Tuning an antibody against a bacterial nitrate reductase beta chain

A lysine near the end of a helix stood out at this site, because both antibody chains hydrogen-bonded to it in the starting model. It belonged to the target, the beta chain of bacterial respiratory nitrate reductase 2, possibly represented here by a single domain. All structures were computed, so every effect on binding is a prediction rather than a measurement.

Target sequence: MYSKKIVIRYTPDIVQQPIICQLVKQYDLVFNILKARIFPRREGVIVLELNGLKENFDNGINFLKKMGLQVEPLSKSVSQNIDKCVHCGACTAFCPTGALSFEKQTQKVLFDPEKCNGCEICVSACPVRAMEINLL

Starting antibody Fv: VH: EVQLVESGGGLVQPGGSLRLSCAASGFTFSQSDVHWVRQAPGKGLEWVASILIRSGYTSYADSVKGRFTISADTSKNTAYLQMNSLRAEDTAVYYCARDNFGIDPFSEQFAYWGQGTLVTVSS VL: DIQMTQSPSSLSASVGDRVTITCRASQSIRNYLAWYQQKPGKAPKLLIYSADKLLSGVPSRFSGSRSGTDFTLTISSLQPEDFATYYCQQGYGGNNPPTFGQGTKVEIK

Folding the sequences together gives this model.
């Protein structure tokens, strides 16, 4: 079973279509919603974790894009500005997935974007604003 | 081995109709996509139409909307392009093409191509 | 639609030359750009996807790069089999149909 977190960005003209229902029914994918900001008259975003066969995932992504949606891996929307980071470790206490962790041997904060779920808690927790999460 | 073989091209008068076929093998047709891309003599490439076979979703270039219909028959592993109301500017080699599963699902690219079939619309 | 402006339209080069072809998108397409090679009477052949990733079986002398909306195909040492026409193609998706550059013909000096 393949698992991937994706960001779906959509415009108001697409929001009325049952895109998630079609994705599940037609591509045999199971999903968890990790974050959703949905608006009737402006751009919205959904962060999903999709699970299923790799072939179905690939077809499902192509389907979403053909329906007019902007779709990207979540890992491309999150980053750590290493030049700003002072390795204080405050963010590691708040990261629910362990994407931000403290390496004992080097005394450094490490970021694994593949573990991130997009919750954004670390953005406000970082005193130097080193965490960048750009969902919208 | 992935193979796409076009057929059905030929000479037709303006206003006429023609149906192109794309016979597919070497992959799971029902789980795939098929695209038609054309090339006028001495010119560049132009996307024409697409079908996502599993969902039945179709899309068309503005230049052919209302005149061309893309379809697929999974029992025959064959996609079709029904071309009606043909015009001189539709004269081209028509390729069928397919995206590759898994190289990059977040981008659209045409990884596999047939050898093309010539359609000539001549008054 | 997203317009892809490709340059040059043609060039002449010798075996062993370094060849550079540029493609500019009319808006951001992220890295969703492909490069194709087409020889006379043949179908196009995919070389590079995602701006800079070589398809399996494509020689390493081919490379792609991106700077904003400008994309470059480079052939580091031109070989006799590389004389062909090259096309870029954006695959950004959404409401944007795929579109191609107008092509660059690479000819023998």
């Amino acid at each position: 079973m393949y698992s991937k977190k994706i960001v779906i960005r959509y415009t108001p003209d697409i929001v009325q279509q049952p895109i998630i229902c079609q994705l599940v029914k037609q591509y045999d994918l199971v999903f968890n919603i990790l974050k959703a900001r949905i608006f009737p008259r402006r751009e919205g975003v959904i962060v999903l974790e999709l699970n299923g066969l790799k072939e179905n995932f690939d077809n499902g992504i192509n389907f979403l894009k053909k329906m007019g949606l902007q779709v990207e891996p979540l890992s491309k929307s999150v980053s750590q500005n290493i030049d700003k980071c002072v390795h204080c470790g405050a963010c590691t206490a708040f990261c629910p997935t362990g994407a931000l962790s403290f390496e004992k041997q080097t005394q450094k904060v490490l970021f694994d974007p593949e573990k991130c779920n997009g919750c954004e808690i670390c953005v406000s927790a970082c005193p130097v604003r080193a965490m960048e999460i750009n969902l919208l | 081995e992935v193979q796409l073989v076009e057929s059905g091209g030929g000479l037709v008068q303006p206003g006429g109709s023609l149906r192109l076929s794309c016979a597919a093998s070497g992959f799971t047709f029902s789980q795939s996509d098929v695209h038609w891309v054309r090339q006028a003599p001495g010119k560049g490439l132009e996307w024409v139409a697409s079908i996502l076979i599993r969902s039945g979703y179709t899309s068309y270039a503005d230049s052919v909307k209302g005149r061309f219909t893309i379809s697929a028959d999974t029992s025959k592993n064959t996609a079709y392009l029904q071309m009606n109301s043909l015009r001189a500017e539709d004269t081209a080699v028509y390729y069928c093409a397919r995206d590759n599963f898994g190289i990059d699902p977040f981008s659209e690219q045409f990884a596999y191509w047939g050898q093309g079939t010539l359609v000539t619309v001549s008054s | 639609d997203i317009q892809m402006t490709q340059s040059p339209s043609s060039l002449s080069a010798s075996v062993g030359d370094r060849v550079t072809i540029t493609c500019r998108a009319s808006q951001s397409i992220r890295n969703y750009l492909a490069w194709y090679q087409q020889k006379p009477g043949k179908a196009p052949k995919l070389l590079i996807y995602s701006a800079d990733k070589l398809l399996s079986g494509v020689p390493s002398r081919f490379s792609g790069s991106r700077s904003g909306t400008d994309f470059t195909l480079t052939i580091s040492s031109l070989q006799p089999e590389d004389f062909a026409t090259y096309y870029c193609q954006q695959g950004y998706g959404g409401n944007n149909p795929p579109t191609f550059g107008q092509g660059t013909k690479v000819e023998i000096k």

Numbering runs sequentially along each chain, and residues without a heavy-chain or light-chain label belong to the target. That lysine was K65, on a helical face shared with D58, N62, F63 and K66. Each round mutated the baseline, the best design up to that point.

Round 1. Heavy-chain S50Q in CDR-H2 was paired with heavy-chain F101Y in CDR-H3. The serine had grazed K66, and the phenylalanine had rested against N59. The pair was predicted to be severely damaging and was discarded. No reliable binding pose emerged. Both side chains grew, so crowding against the helix was plausible, but neither could be singled out.

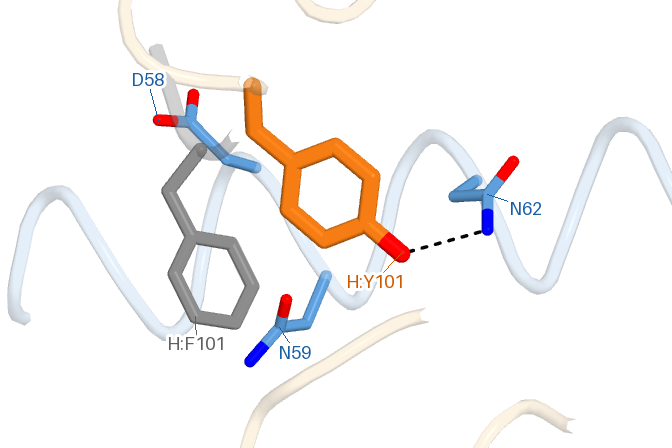
Heavy-chain F101Y is shown near D58, N59 and N62, with the old side chain gray, the new one orange and target residues blue. Here and below, any dashes link polar atoms that lie close in one sampled model; only those that persist from model to model count as bonds in the text.

Round 2. Heavy-chain D33E and light-chain N31D altered the first CDR of each chain, where the old residues had only brushed N62 and K76, respectively. This combination was predicted to be advantageous and became the baseline. Heavy-chain E33 formed a salt bridge with K66, and light-chain D31 formed one with K76. The heavy-chain P105 backbone gained a hydrogen bond to N62, while heavy-chain R54 lost its salt bridge with D28. Bringing carboxylates within reach of lysines probably helped, though the mutations' shares were not separated.

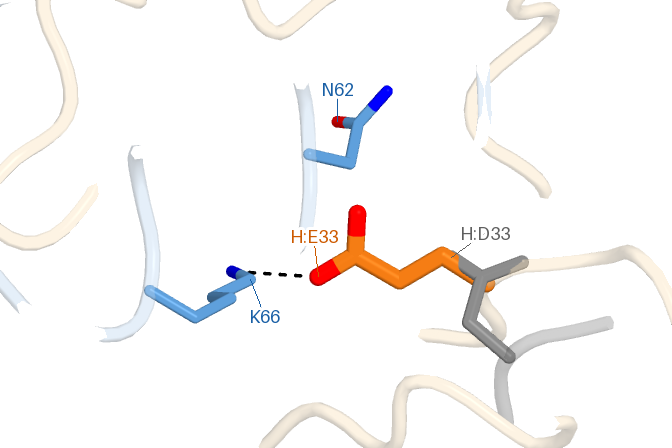
Heavy-chain D33E is shown with N62 and K66.

Round 3. Heavy-chain F106R came with light-chain Y32F. The phenylalanine had nestled among I6, F57, I61, V71, E72 and P73, with its backbone bonded to K65, while the tyrosine had skimmed the same patch and K76. The result was predicted to be highly damaging, and the baseline stayed. The variant could not be placed confidently. Burying arginine's charge in a largely hydrophobic pocket was the likelier problem, although the lost tyrosine hydroxyl may have contributed.

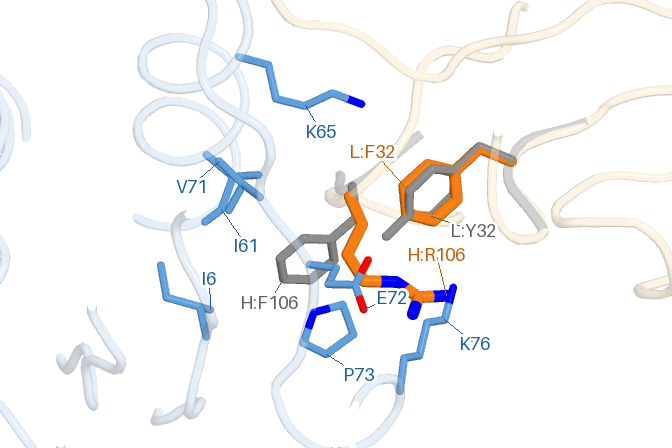
Heavy-chain F106R and light-chain Y32F are overlaid on the earlier design's pose, near I6, I61, V71, E72, P73 and K76.

Round 4. The heavy chain received Y57V, E108D and F110L. The tyrosine had packed against K66 and bonded to its backbone, the glutamate had paired with K66's charge, and the phenylalanine had made no lasting target contact. Together they were predicted to be advantageous, and all were kept. Heavy-chain V57 lay against F63 and K66, heavy-chain D108 made a salt bridge with K65, and heavy-chain L110 stayed clear of the target. With heavy-chain E33 already serving K66, the shorter acid may have spread the charge pairing more usefully, but no mutation was isolated.

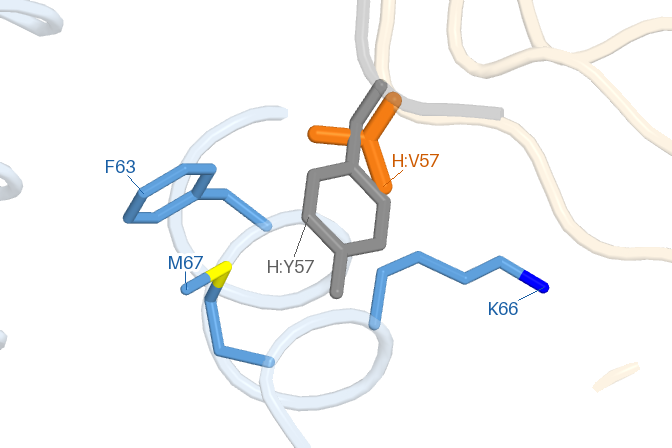
Heavy-chain Y57V is shown beside F63, K66 and M67.

Round 5. Heavy-chain D108E was combined with light-chain R30K and S50F. The aspartate had paired with K65, the arginine had paired with E72 while sitting near the positive R9, and the serine had lightly touched K76. The set was predicted to be very damaging and was dropped. It gave no dependable pose. Glutamate had worked at heavy-chain position 108 earlier, so suspicion fell more on the light chain, where lysine changed the salt-bridge geometry and phenylalanine added bulk near K76.

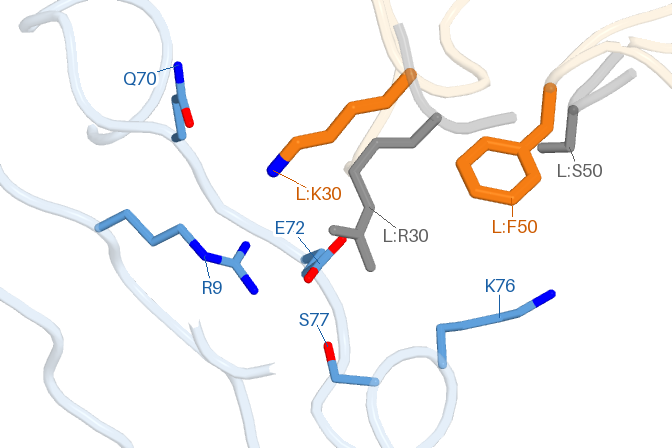
Light-chain R30K and S50F are shown with R9, Q70, E72, K76 and S77.

Round 6. Heavy-chain P105R accompanied light-chain G93D and N95G in CDR-L3. The proline had packed against D58 and I61, with backbone hydrogen bonds to N62 and K65. The glycine and asparagine had been in marginal contact with K65 and G68, respectively. A large damaging effect was predicted, so none was retained. The binding mode became uncertain. Proline restricts a backbone and glycine frees it, so these swaps may have reshaped both CDR3 loops.

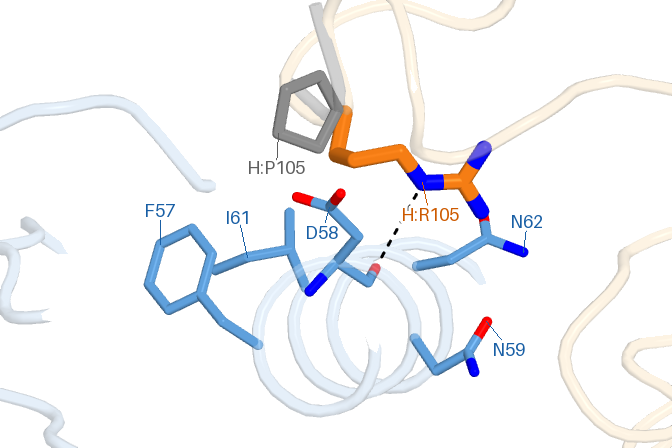
Heavy-chain P105R is shown near F57, D58, I61 and N62.

Round 7. Heavy-chain L52F and S107Y were tried with light-chain R30L. The leucine had leaned on N62 and F63, the serine had grazed K65, and the arginine had bridged to E72. These too were predicted to be severely damaging and were set aside. No convincing complex was found. The added rings may have crowded the helix, and leucine could not replace arginine's charge pairing, although it would remove the repulsion from R9.

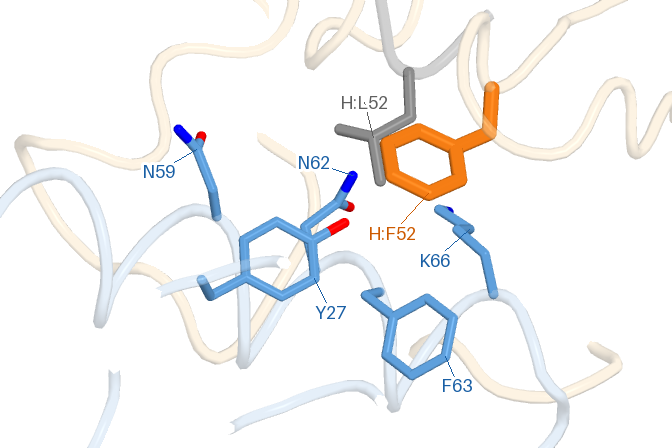
Heavy-chain L52F is shown among Y27, N59, N62, F63 and K66.

Round 8. Heavy-chain G102N and P105F both fell in CDR-H3, where the glycine had just reached D58 and the proline had sat against D58 and I61. The prediction was strongly damaging, leaving the baseline unchanged. Again the pose was unresolved. Both large replacements for this proline had now fared badly, suggesting a need for its compact, rigid ring, though each had come with other mutations.

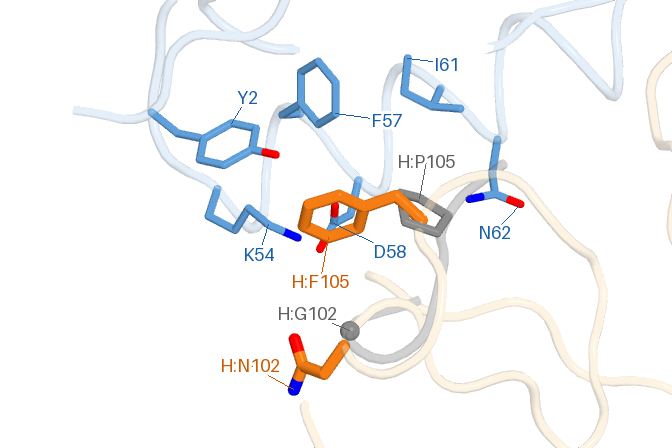
Heavy-chain P105F and G102N are overlaid on the earlier design's pose, near K54, F57, D58, I61 and N62.

Round 9. Heavy-chain R54N and F101N were joined by light-chain G94Y. The arginine had hydrogen-bonded to N56 and the Q26 backbone and packed against Y27 and N59. The phenylalanine had covered D58, N59 and N62, while the glycine had skirted K65, G68 and L69. The trio was predicted to be plainly damaging and was not adopted. Heavy-chain N54 hardly reached Q26 and Y27. Heavy-chain N101 bonded to N59 and still touched D58 and N62, and light-chain Y94 packed along G68, L69 and Q70. These new contacts apparently did not offset the costs, perhaps the loss of arginine's reach or of nonpolar cover on the helix.

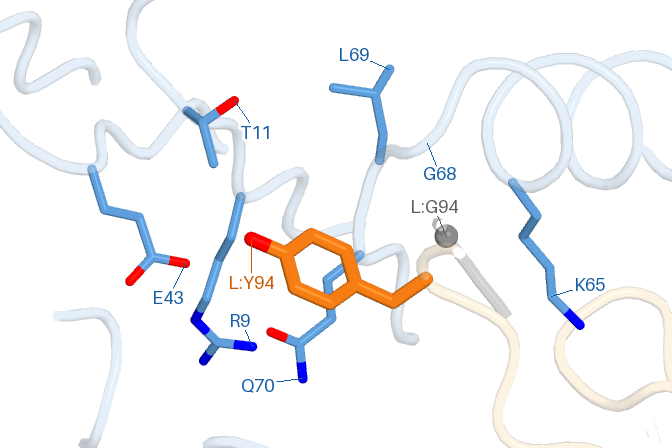
Light-chain G94Y is shown with K65, G68, L69 and Q70.

Round 10. Heavy-chain D99L and F101L placed leucines in CDR-H3. The aspartate had brushed N62, and the phenylalanine had lain across D58, N59 and N62. The pair was predicted to be advantageous and became the baseline. Heavy-chain L101 kept the packing against D58 and N62, while heavy-chain L99 only grazed N62 and K66. Nearby, heavy-chain E33 gained a hydrogen bond to N62, though heavy-chain Q31 lost its bond to N59. A smaller nonpolar side chain may have fitted the helix better, or removing a poorly partnered charge may have helped.

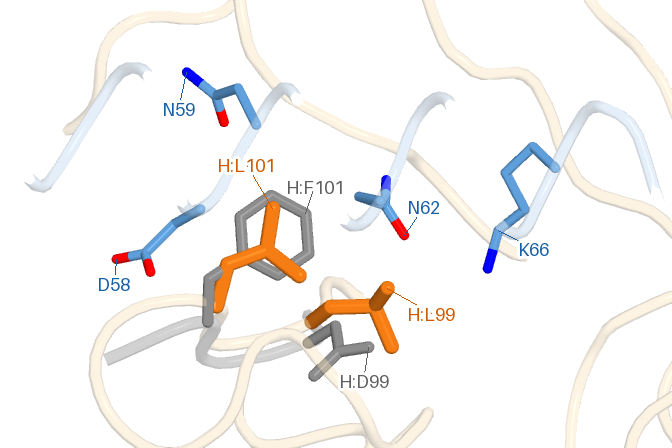
Heavy-chain F101L and D99L are shown with D58, N59, N62 and K66.

Round 11. Heavy-chain S55P and S107G replaced serines that had packed against F63 and grazed K65, respectively. They were predicted to be tolerated, with no clear gain, and were not kept. The proline preserved the F63 contact, and the glycine backbone bonded to K65, but heavy-chain R54 lost its packing against Q26 and Y27. Gains and losses may have cancelled.

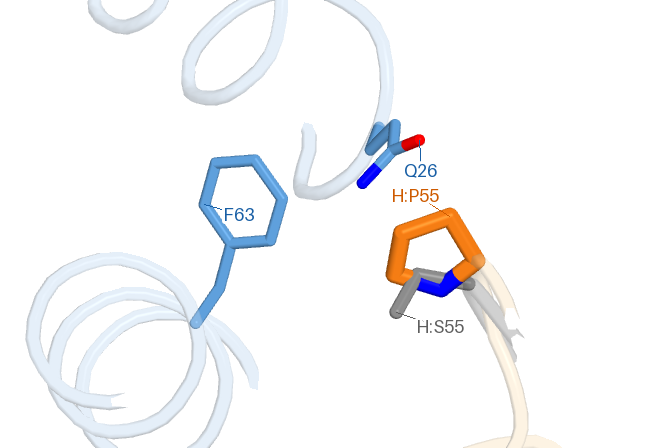
Heavy-chain S55P is shown beside Q26 and F63.

Round 12. Heavy-chain S55P returned with heavy-chain G102P. The serine had rested on F63, and the glycine had skimmed K54 and D58. This pairing was also predicted to be tolerated, and the baseline stood. Each proline kept its predecessor's contacts. Heavy-chain R54 lost both its packing and its Q26 hydrogen bond, suggesting that these were dispensable here.

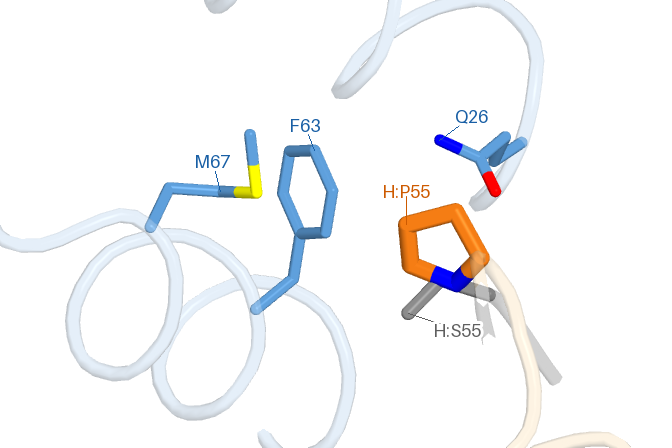
Heavy-chain S55P is shown with Q26, F63 and M67.

Round 13. Heavy-chain D108N removed a charge that by now paired with both K65 and K66, and light-chain Y92F removed a hydroxyl from a residue bonded to Q70. The mutations were predicted to be tolerated but were not carried forward. The asparagine hydrogen-bonded to K65, while the phenylalanine scarcely met Q70. New bonds from the heavy-chain P105 and S107 backbones to K65, and from light-chain Y32 to E72, may have compensated for these losses and for heavy-chain F106 releasing K65.

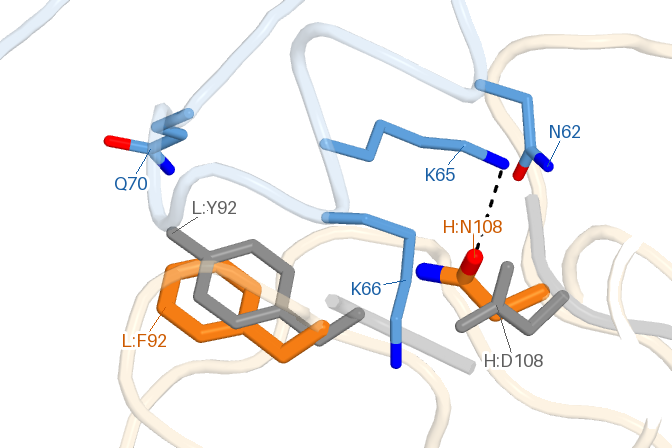
Heavy-chain D108N and light-chain Y92F are shown with N62, K65, K66 and Q70.

Round 14. Heavy-chain E33D was paired with light-chain N96I. The glutamate had engaged N62 and K66, whereas the asparagine had no steady target partner. The prediction was that both were tolerated, leaving the baseline in place. The aspartate merely brushed N62, and the isoleucine stayed off the target. Heavy-chain Q31, L52 and V57 regained contacts with N59, N62 and F63, respectively. The lost salt bridge thus seemed replaceable, perhaps because heavy-chain D108 also served K66.

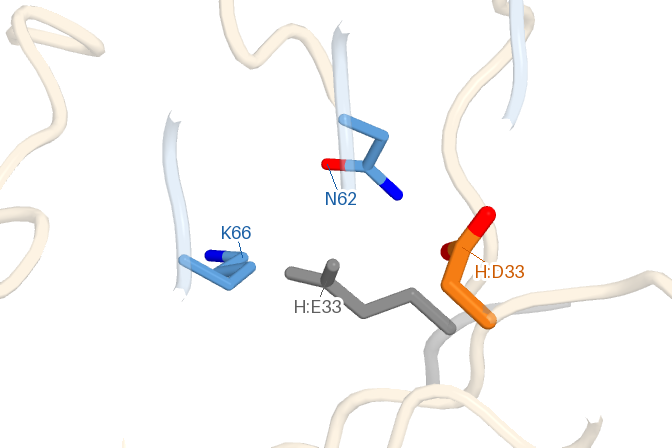
Heavy-chain E33D is shown with N62 and K66.

Round 15. The heavy chain took Q31K, T58I and G102P. The glutamine had grazed N59, the threonine had made no lasting contact, and the glycine had skimmed K54 and D58. The set was predicted to be tolerated without improving on the baseline. The lysine approached E55 and N59 but formed no salt bridge, and the other positions' contacts were unchanged. The light-chain G91 backbone gained a bond to K65. The mutated positions were probably too peripheral to matter much.

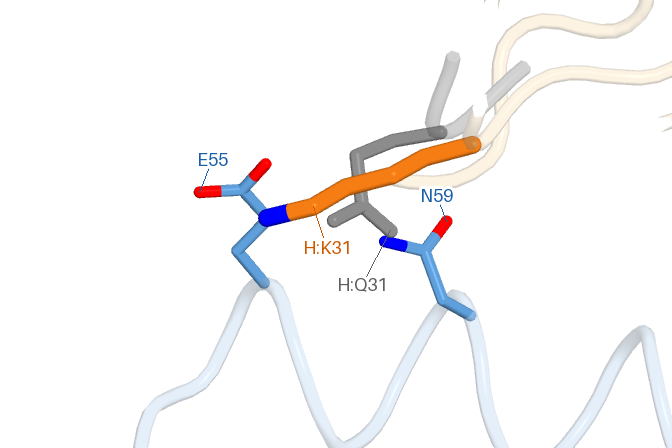
Heavy-chain Q31K is shown near E55 and N59.

The best design was the baseline from round 10, carrying heavy-chain D33E, Y57V, D99L, F101L, E108D and F110L, plus light-chain N31D. It was predicted to bind far better than the starting antibody, although its modelled interface held only moderate confidence.

Final antibody Fv: VH: EVQLVESGGGLVQPGGSLRLSCAASGFTFSQSEVHWVRQAPGKGLEWVASILIRSGVTSYADSVKGRFTISADTSKNTAYLQMNSLRAEDTAVYYCARLNLGIDPFSDQLAYWGQGTLVTVSS VL: DIQMTQSPSSLSASVGDRVTITCRASQSIRDYLAWYQQKPGKAPKLLIYSADKLLSGVPSRFSGSRSGTDFTLTISSLQPEDFATYYCQQGYGGNNPPTFGQGTKVEIK

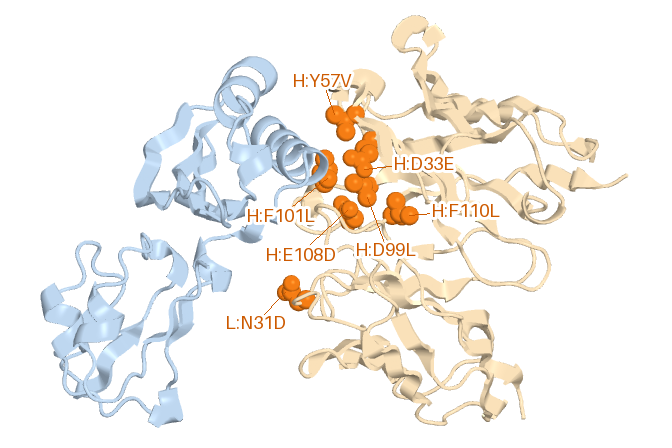
The whole final complex is shown with the target pale blue, the binder pale orange and side chains that differ from the start as orange spheres.

The predictions favored a hydrophobic anchor, heavy-chain F106, in the pocket around I6, F57, I61 and V71, with the compact heavy-chain P105 beside it. Along the helix they favored modest nonpolar side chains, with heavy-chain L101 against D58 and N62 and heavy-chain L52 against F63 and K66. Acids at heavy-chain 33 and 108 and light-chain 31 suited K65, K66 and K76, although either heavy-chain salt-bridging role could be given up. Light-chain R30 supplied a partner for E72, and heavy-chain R54 reached Q26 and Y27. With the caution that mutations always came in groups, the predictions argued against putting charge in the pocket, adding bulk against the helix, or replacing heavy-chain P105 or light-chain R30.